Engineer: The target is a bacterial sporulation protein: MDRRPCITEIYDLLYRLGVTANYTGFFHAACAVSLCAEQPDRLLLVTKWLYPEVAKQYNTNWKAVERNLRTVGCIIWRENRPLLEQLARRSLDRRPCTAQLLAILSAGLLSPLGAAG

The starting minibinder is: NNLSPAEYRRLARNLDDAVQQQLQDAKEEGASPKTIRGLKRLIKKQRRLIKGVRTRVDQLRLLAIVHGDLQDIFNN

Here is the predicted structure of the unmutated complex.
């Protein structure tokens, strides 16, 4: 059964991680997380599939999406690394790259409902 | 939320192809022997870890490991 977090669950997680809606990357991150939770293979094709898909929704280009998501990763790393590591189920030696960040967030949102079935 | 056998085969193939492509690109670009060894180790690691993947959450967690390892390999 395909369970996909609703957009408000994603927004709530981002706020708890220290990312607020005044950052353009907030909306890019929520969209990207939703898409990755739906189909994780998007994380194998981030520049060819995932980022262009987000960019189309927000009338921008994939490089801007990547840049904005990198900023989101920096904010999360500064503001709530402990929660990020809890979602990752491991300590992180360095700030995750954008693809790793999205994988961590998507898995964390699905874990209580999607993983157990 | 368990992956079907067909879904599992597809994700395993797609992930293996993706990491193999990283190795191929690195060889063509003249990457250091350390980088090449790291990529070969990652191919073996993901082939081992994929055997435990049952759900989309498992897949996402494996992808987080792979991307983290790629970051480490190319930053060293």
């Amino acid at each position: 059964m395909d369970r996909r977090p609703c957009i408000t669950e994603i927004y709530d997680l981002l706020y708890r991680l220290g990312v607020t809606a005044n950052y353009t990357g907030f909306f890019h991150a929520a969209c990207a997380v939703s898409l990755c939770a739906e189909q994780p293979d998007r994380l194998l094709l981030v520049t060819k599939w995932l980022y262009p898909e987000v960019a189309k929704q927000y009338n921008t280009n994939w490089k801007a999406v990547e840049r904005n998501l990198r900023t989101v990763g920096c904010i999360i790393w500064r503001e709530n690394r402990p929660l990020l590591e809890q979602l990752a189920r491991r300590s992180l030696d360095r700030r995750p790259c954008t693809a790793q960040l999205l994988a961590i967030l998507s898995a964390g949102l699905l874990s209580p409902l999607g993983a157990a079935g | 939320n368990n992956l079907s056998p067909a879904e599992y085969r597809r994700l395993a193939r797609n992930l293996d192809d993706a990491v193999q492509q990283q190795l191929q690109d690195a060889k063509e670009e003249g990457a250091s022997p350390k980088t090449i060894r790291g990529l070969k180790r990652l191919i073996k690691k993901q082939r081992r870890l994929i055997k435990g993947v049952r759900t989309r959450v498992d897949q996402l967690r494996l992808l987080a490991i792979v991307h983290g390892d790629l970051q480490d390999i190319f930053n060293n």

Analyst: All structures and effects here come from comparing computed models, not from measurements.

Engineer: What does G68S do in the binder's third helix?

Analyst: It is predicted to impair binding severely. Glycine only grazes target Q100, and serine adds little beyond a brush with R90. Meanwhile, binder A64 loses its backbone hydrogen bond to target Q100, and binder Q71 its packing against target C97. Even a small side chain may disturb the fit here.

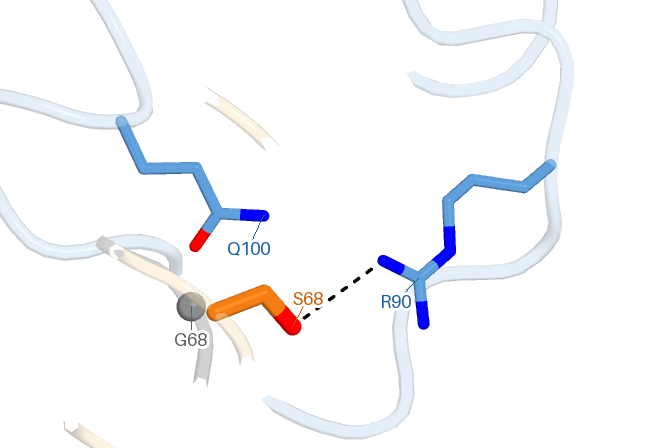
Binder G68S near target R90 and Q100, with the old side chain gray, the new one orange and target residues blue. Each close-up shows one of several predicted models, with close polar atoms joined by dashes; the text follows the consensus of the predictions, so the two can differ.

Engineer: And L60H, in the same helix?

Analyst: The predicted effect is strongly negative. Leucine nestles against target P40, S106 and A107, whereas the histidine design cannot be placed reliably. A polar ring probably suits this largely nonpolar patch poorly.

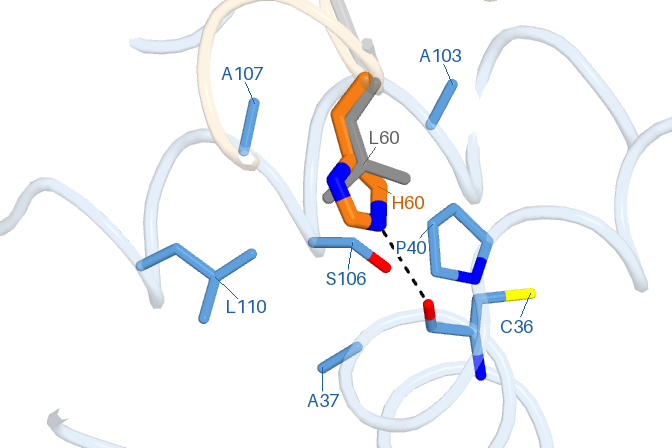
Binder L60H with target P40, S106 and A107.

Engineer: What about L60F/Q71M?

Analyst: Predicted binding is essentially unchanged, so the start remains the running best. Phenylalanine keeps leucine's partners and also reaches target C36, L43 and L110. Methionine still lies against target R94 and C97 but lacks glutamine's hydrogen bonds to the R95 and C97 backbone. Binder Q59, R61 and L63 also lose contacts, so gains and losses may cancel.

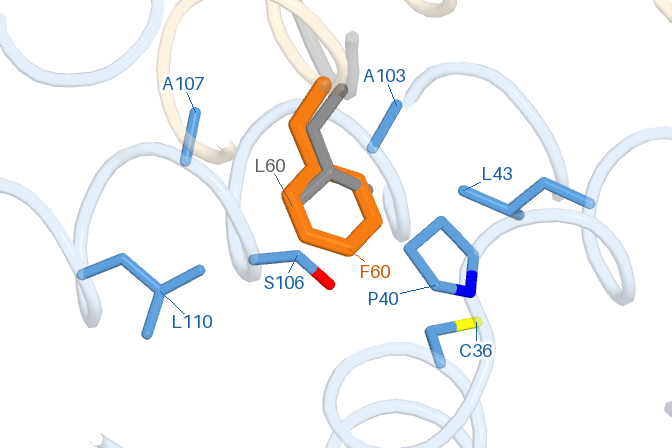
Binder L60F with target C36, P40, L43 and L110.

Engineer: How does A64L fare, also in the third helix?

Analyst: It is predicted to impair binding. Leucine retains the backbone hydrogen bond to target Q100 and adds packing with A88, Q100 and I104. However, binder Q71 loses its hydrogen bonds to the target backbone, suggesting that the added bulk shifts the helix.

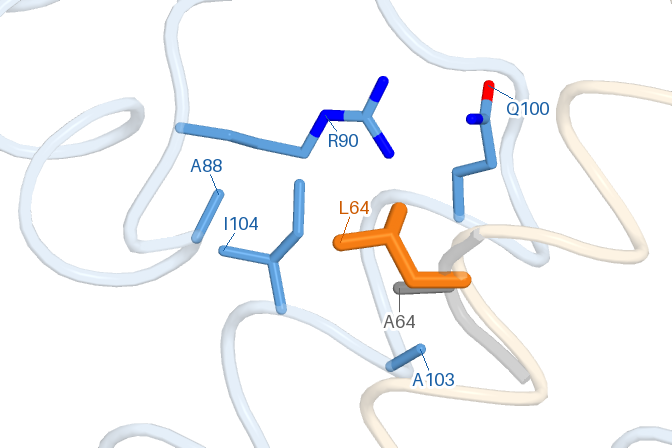
Binder A64L with target A88, Q100 and I104.

Engineer: And N1Y/A64W?

Analyst: The predicted effect is strongly negative. Binder N1, in the terminal loop, originally skims target M1, D2 and R3, and binder A64 hydrogen-bonds to target Q100. The new design has no dependable placement. Crowding by tryptophan would fit the A64L result, but neither substitution is isolated.

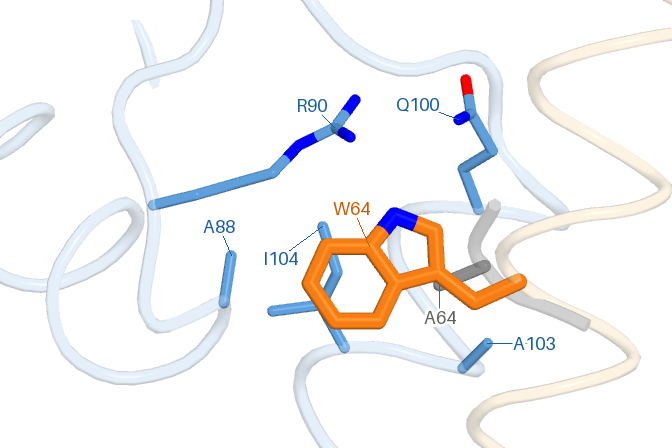
Binder A64W with target A88, Q100 and I104.

Engineer: What happens with R61S/H67I in the third helix?

Analyst: The pair is predicted to impair binding greatly. Serine removes a positive charge near target R89, but gives up arginine's packing against R89 and A107. Isoleucine touches target L43, A99 and Q100, yet cannot reproduce histidine's hydrogen bond to the L43 backbone. Either loss could matter, and binder Q59 and Q71 lose contacts too.

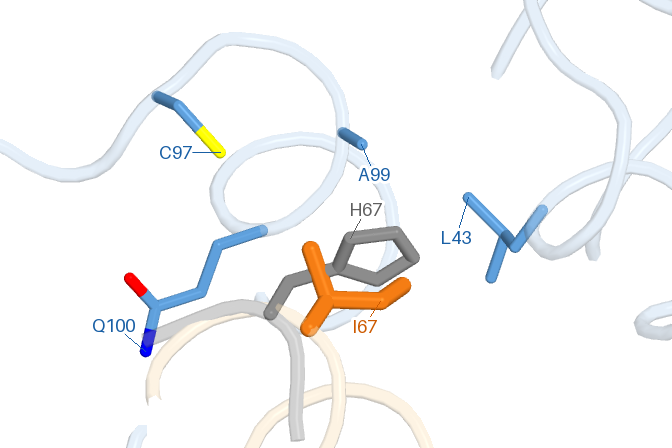
Binder H67I with target L43, A99 and Q100.

Engineer: What about N1I alone?

Analyst: Its predicted effect is negative. Isoleucine rests against target R3, where asparagine only brushes the target's first residues. These contacts do not explain the decline.

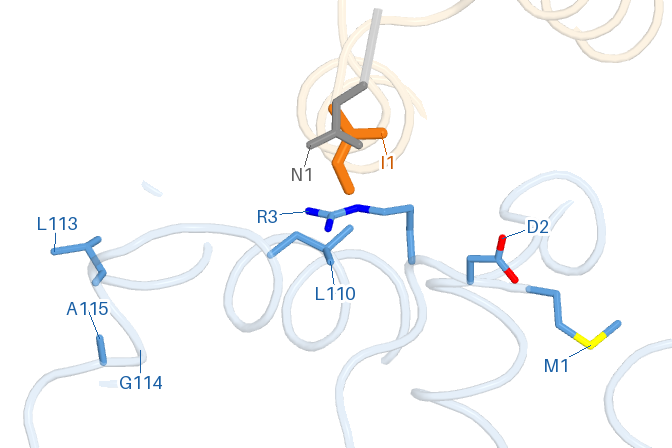
Binder N1I with target M1, D2 and R3.

Engineer: And N14R, in the first helix?

Analyst: It is predicted to improve binding, and this design becomes the running best. Asparagine's hydrogen bond to target D41 gives way to a salt bridge, and arginine also leans on target L44. A positive tip on a long chain seems well matched to an acid beside a nonpolar residue.

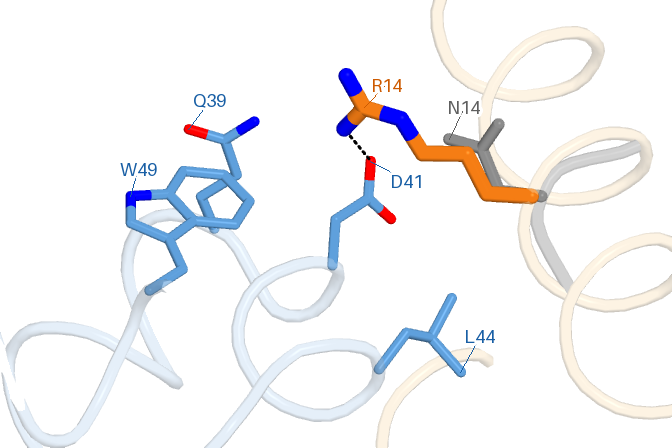
Binder N14R with target D41 and L44.

Engineer: With N14R carried forward, what does L60S/H67N do?

Analyst: The predicted effect is strongly negative, and no reliable binding arrangement emerges. Serine is probably too small and polar to replace leucine against target P40, S106 and A107. Asparagine may also fall short of the target L43 backbone that histidine reaches, though the effects cannot be separated.

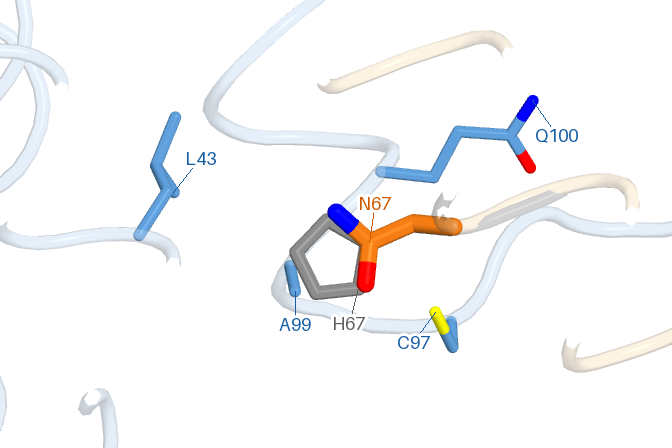
Binder H67N, overlaid on the earlier design's pose, with target L43, A99 and Q100.

Engineer: How about R56E in the third helix?

Analyst: It is predicted to impair binding sharply. In the running best, arginine lies against target P40, while glutamate makes only glancing contact with target R4 and A37. Besides losing packing, it may be repelled by the nearby target acids D2 and E38.

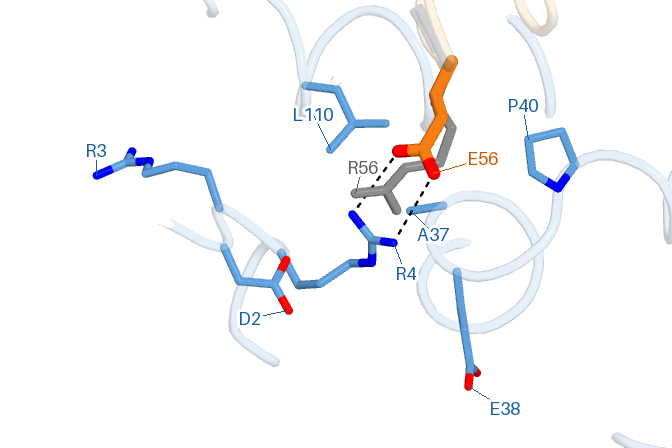
Binder R56E with target D2, R4, A37, E38 and P40.

Engineer: And D72Y, farther along that helix?

Analyst: The predicted effect is negative. Aspartate forms a salt bridge with target R94, whereas tyrosine finds no lasting partner. The missing charge pair is the likely cost.

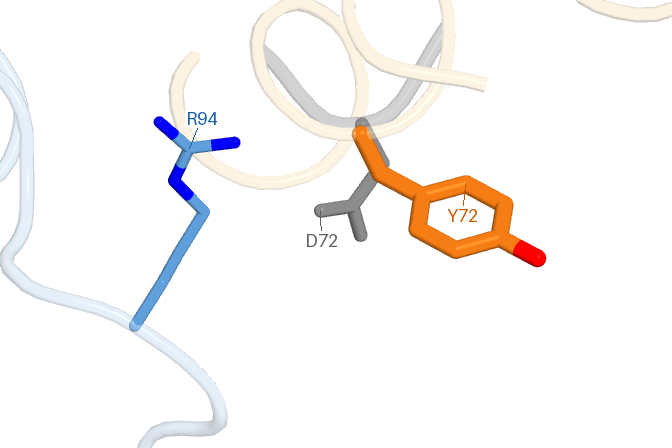
Binder D72Y with target R94.

Engineer: What does L60K do?

Analyst: It is predicted to impair binding severely. Leucine's fit against target P40, S106 and A107 gives way to an uncertain placement of the binder. Burying a charge on this patch is presumably costly.

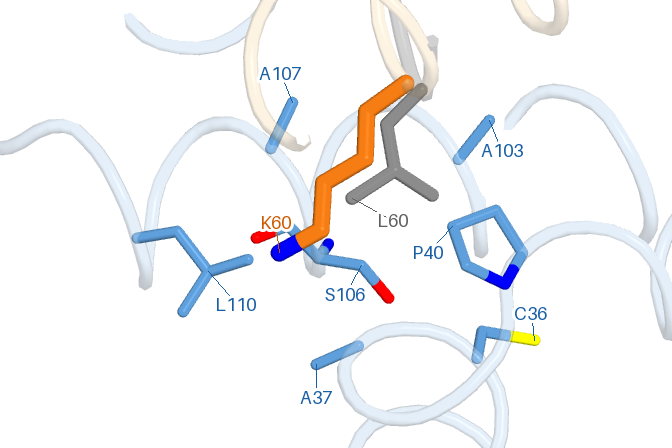
Binder L60K, overlaid on the earlier design's pose, with target P40, S106 and A107.

Engineer: What about R14I/R61Q?

Analyst: Together they have a large negative predicted effect. Isoleucine keeps contact with target L44 but forfeits the D41 salt bridge. Glutamine scarcely reaches target R89 and A107, losing arginine's packing there and its hydrogen bond to the L87 backbone. Both may contribute, and new contact between binder N1 and target D2 does not compensate.

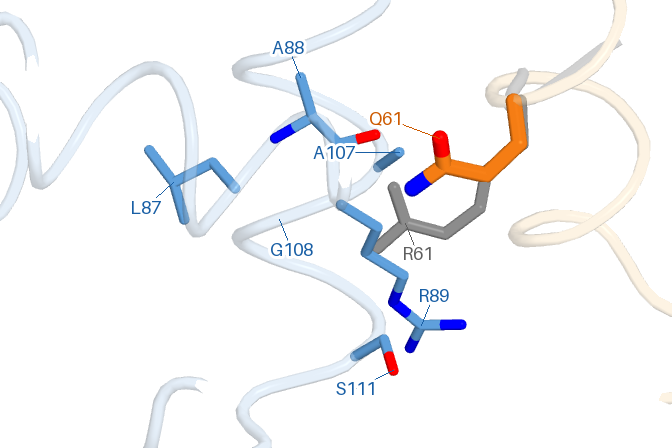
Binder R61Q with target L87, R89 and A107.

Engineer: And L60M?

Analyst: The predicted effect is strongly negative. Methionine keeps leucine's partners and adds target L110, while binder L63 loses contact with target P40. That hardly explains so large a drop, since L60F/Q71M loses the same contact without an overall penalty. Side-chain shape may matter as well as nonpolar character.

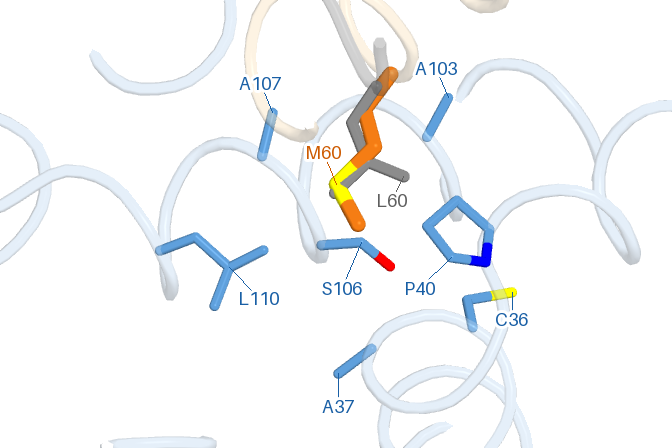
Binder L60M with target P40, S106, A107 and L110.

Engineer: How does R9E/A18F fare in the first helix?

Analyst: It is predicted to improve binding greatly and becomes the running best. Binder position 9 has no persistent target contact before or after. Alanine 18 hardly reaches target L44, whereas phenylalanine settles against it, and binder R56 gains contact with target L110. Covering the nonpolar L44 is a plausible cause, but the charge reversal could also contribute.

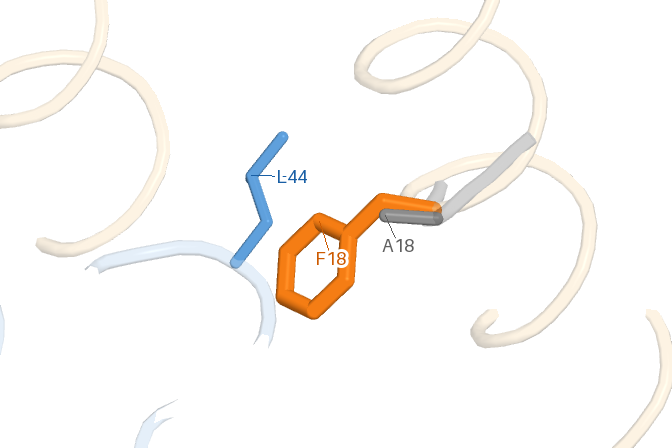
Binder A18F with target L44.

Engineer: Keeping those, what does P5R/L11F do in the same helix?

Analyst: The predicted effect is positive, making this the running best. Neither proline nor arginine at position 5 holds a target contact. Leucine 11 only grazes target D41, while phenylalanine lies against D41 and L44, and binder L15 now meets target L44 too. Fuller packing may explain the gain, although neither substitution appears alone.

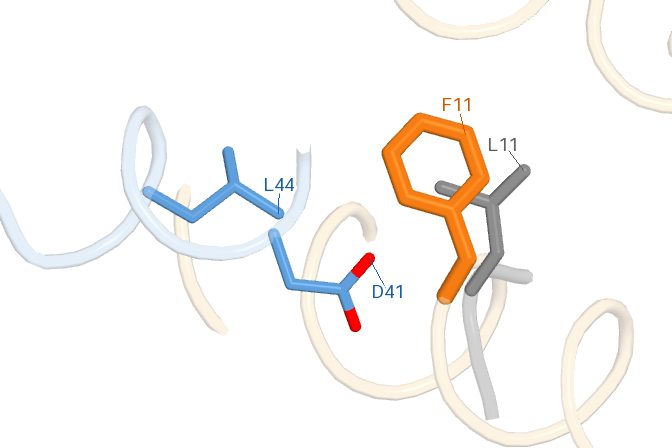
Binder L11F with target D41 and L44.

Engineer: Which design is best overall?

Analyst: The one carrying P5R/R9E/L11F/N14R/A18F. It is predicted to bind far better than the start, with a confidently modelled interface.

Its sequence is: NNLSRAEYERFARRLDDFVQQQLQDAKEEGASPKTIRGLKRLIKKQRRLIKGVRTRVDQLRLLAIVHGDLQDIFNN

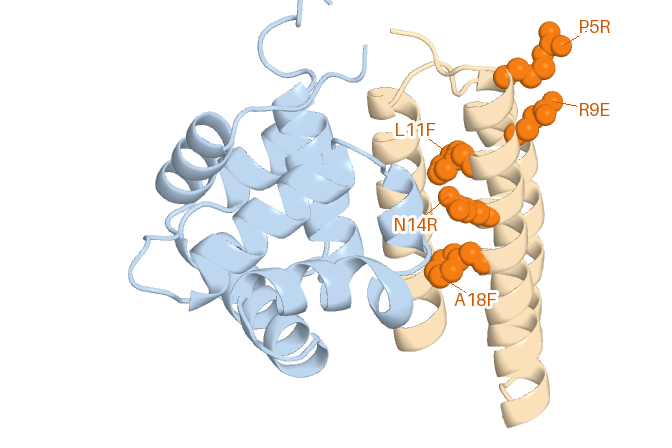
The whole final complex, with the target pale blue, the binder pale orange and side chains that differ from the start as orange spheres.

Engineer: What does this target want from a binder?

Analyst: On the binder's first helix, the predictions favor arginine at 14, pairing with target D41, and nonpolar bulk around target L44. Binder F11, L15 and F18 supply that bulk, though each phenylalanine is supported only by a paired substitution.

On the third helix, they favor leucine at 60 against target P40, S106 and A107, with phenylalanine tolerated alongside Q71M. They also favor arginine at 56 near target D2 and P40, aspartate at 72 opposite target R94, and small residues at 64 and 68 beside target Q100. Binder R61, H67 and Q71 combine packing with hydrogen bonds to the target backbone and appear worth keeping, though none is changed alone.

The predictions argue against polar or charged residues or methionine at 60, added bulk at 64 or 68, an acid at 56, isoleucine at 1, and trading salt bridges or hydrogen bonds to the target backbone for nonpolar contact alone.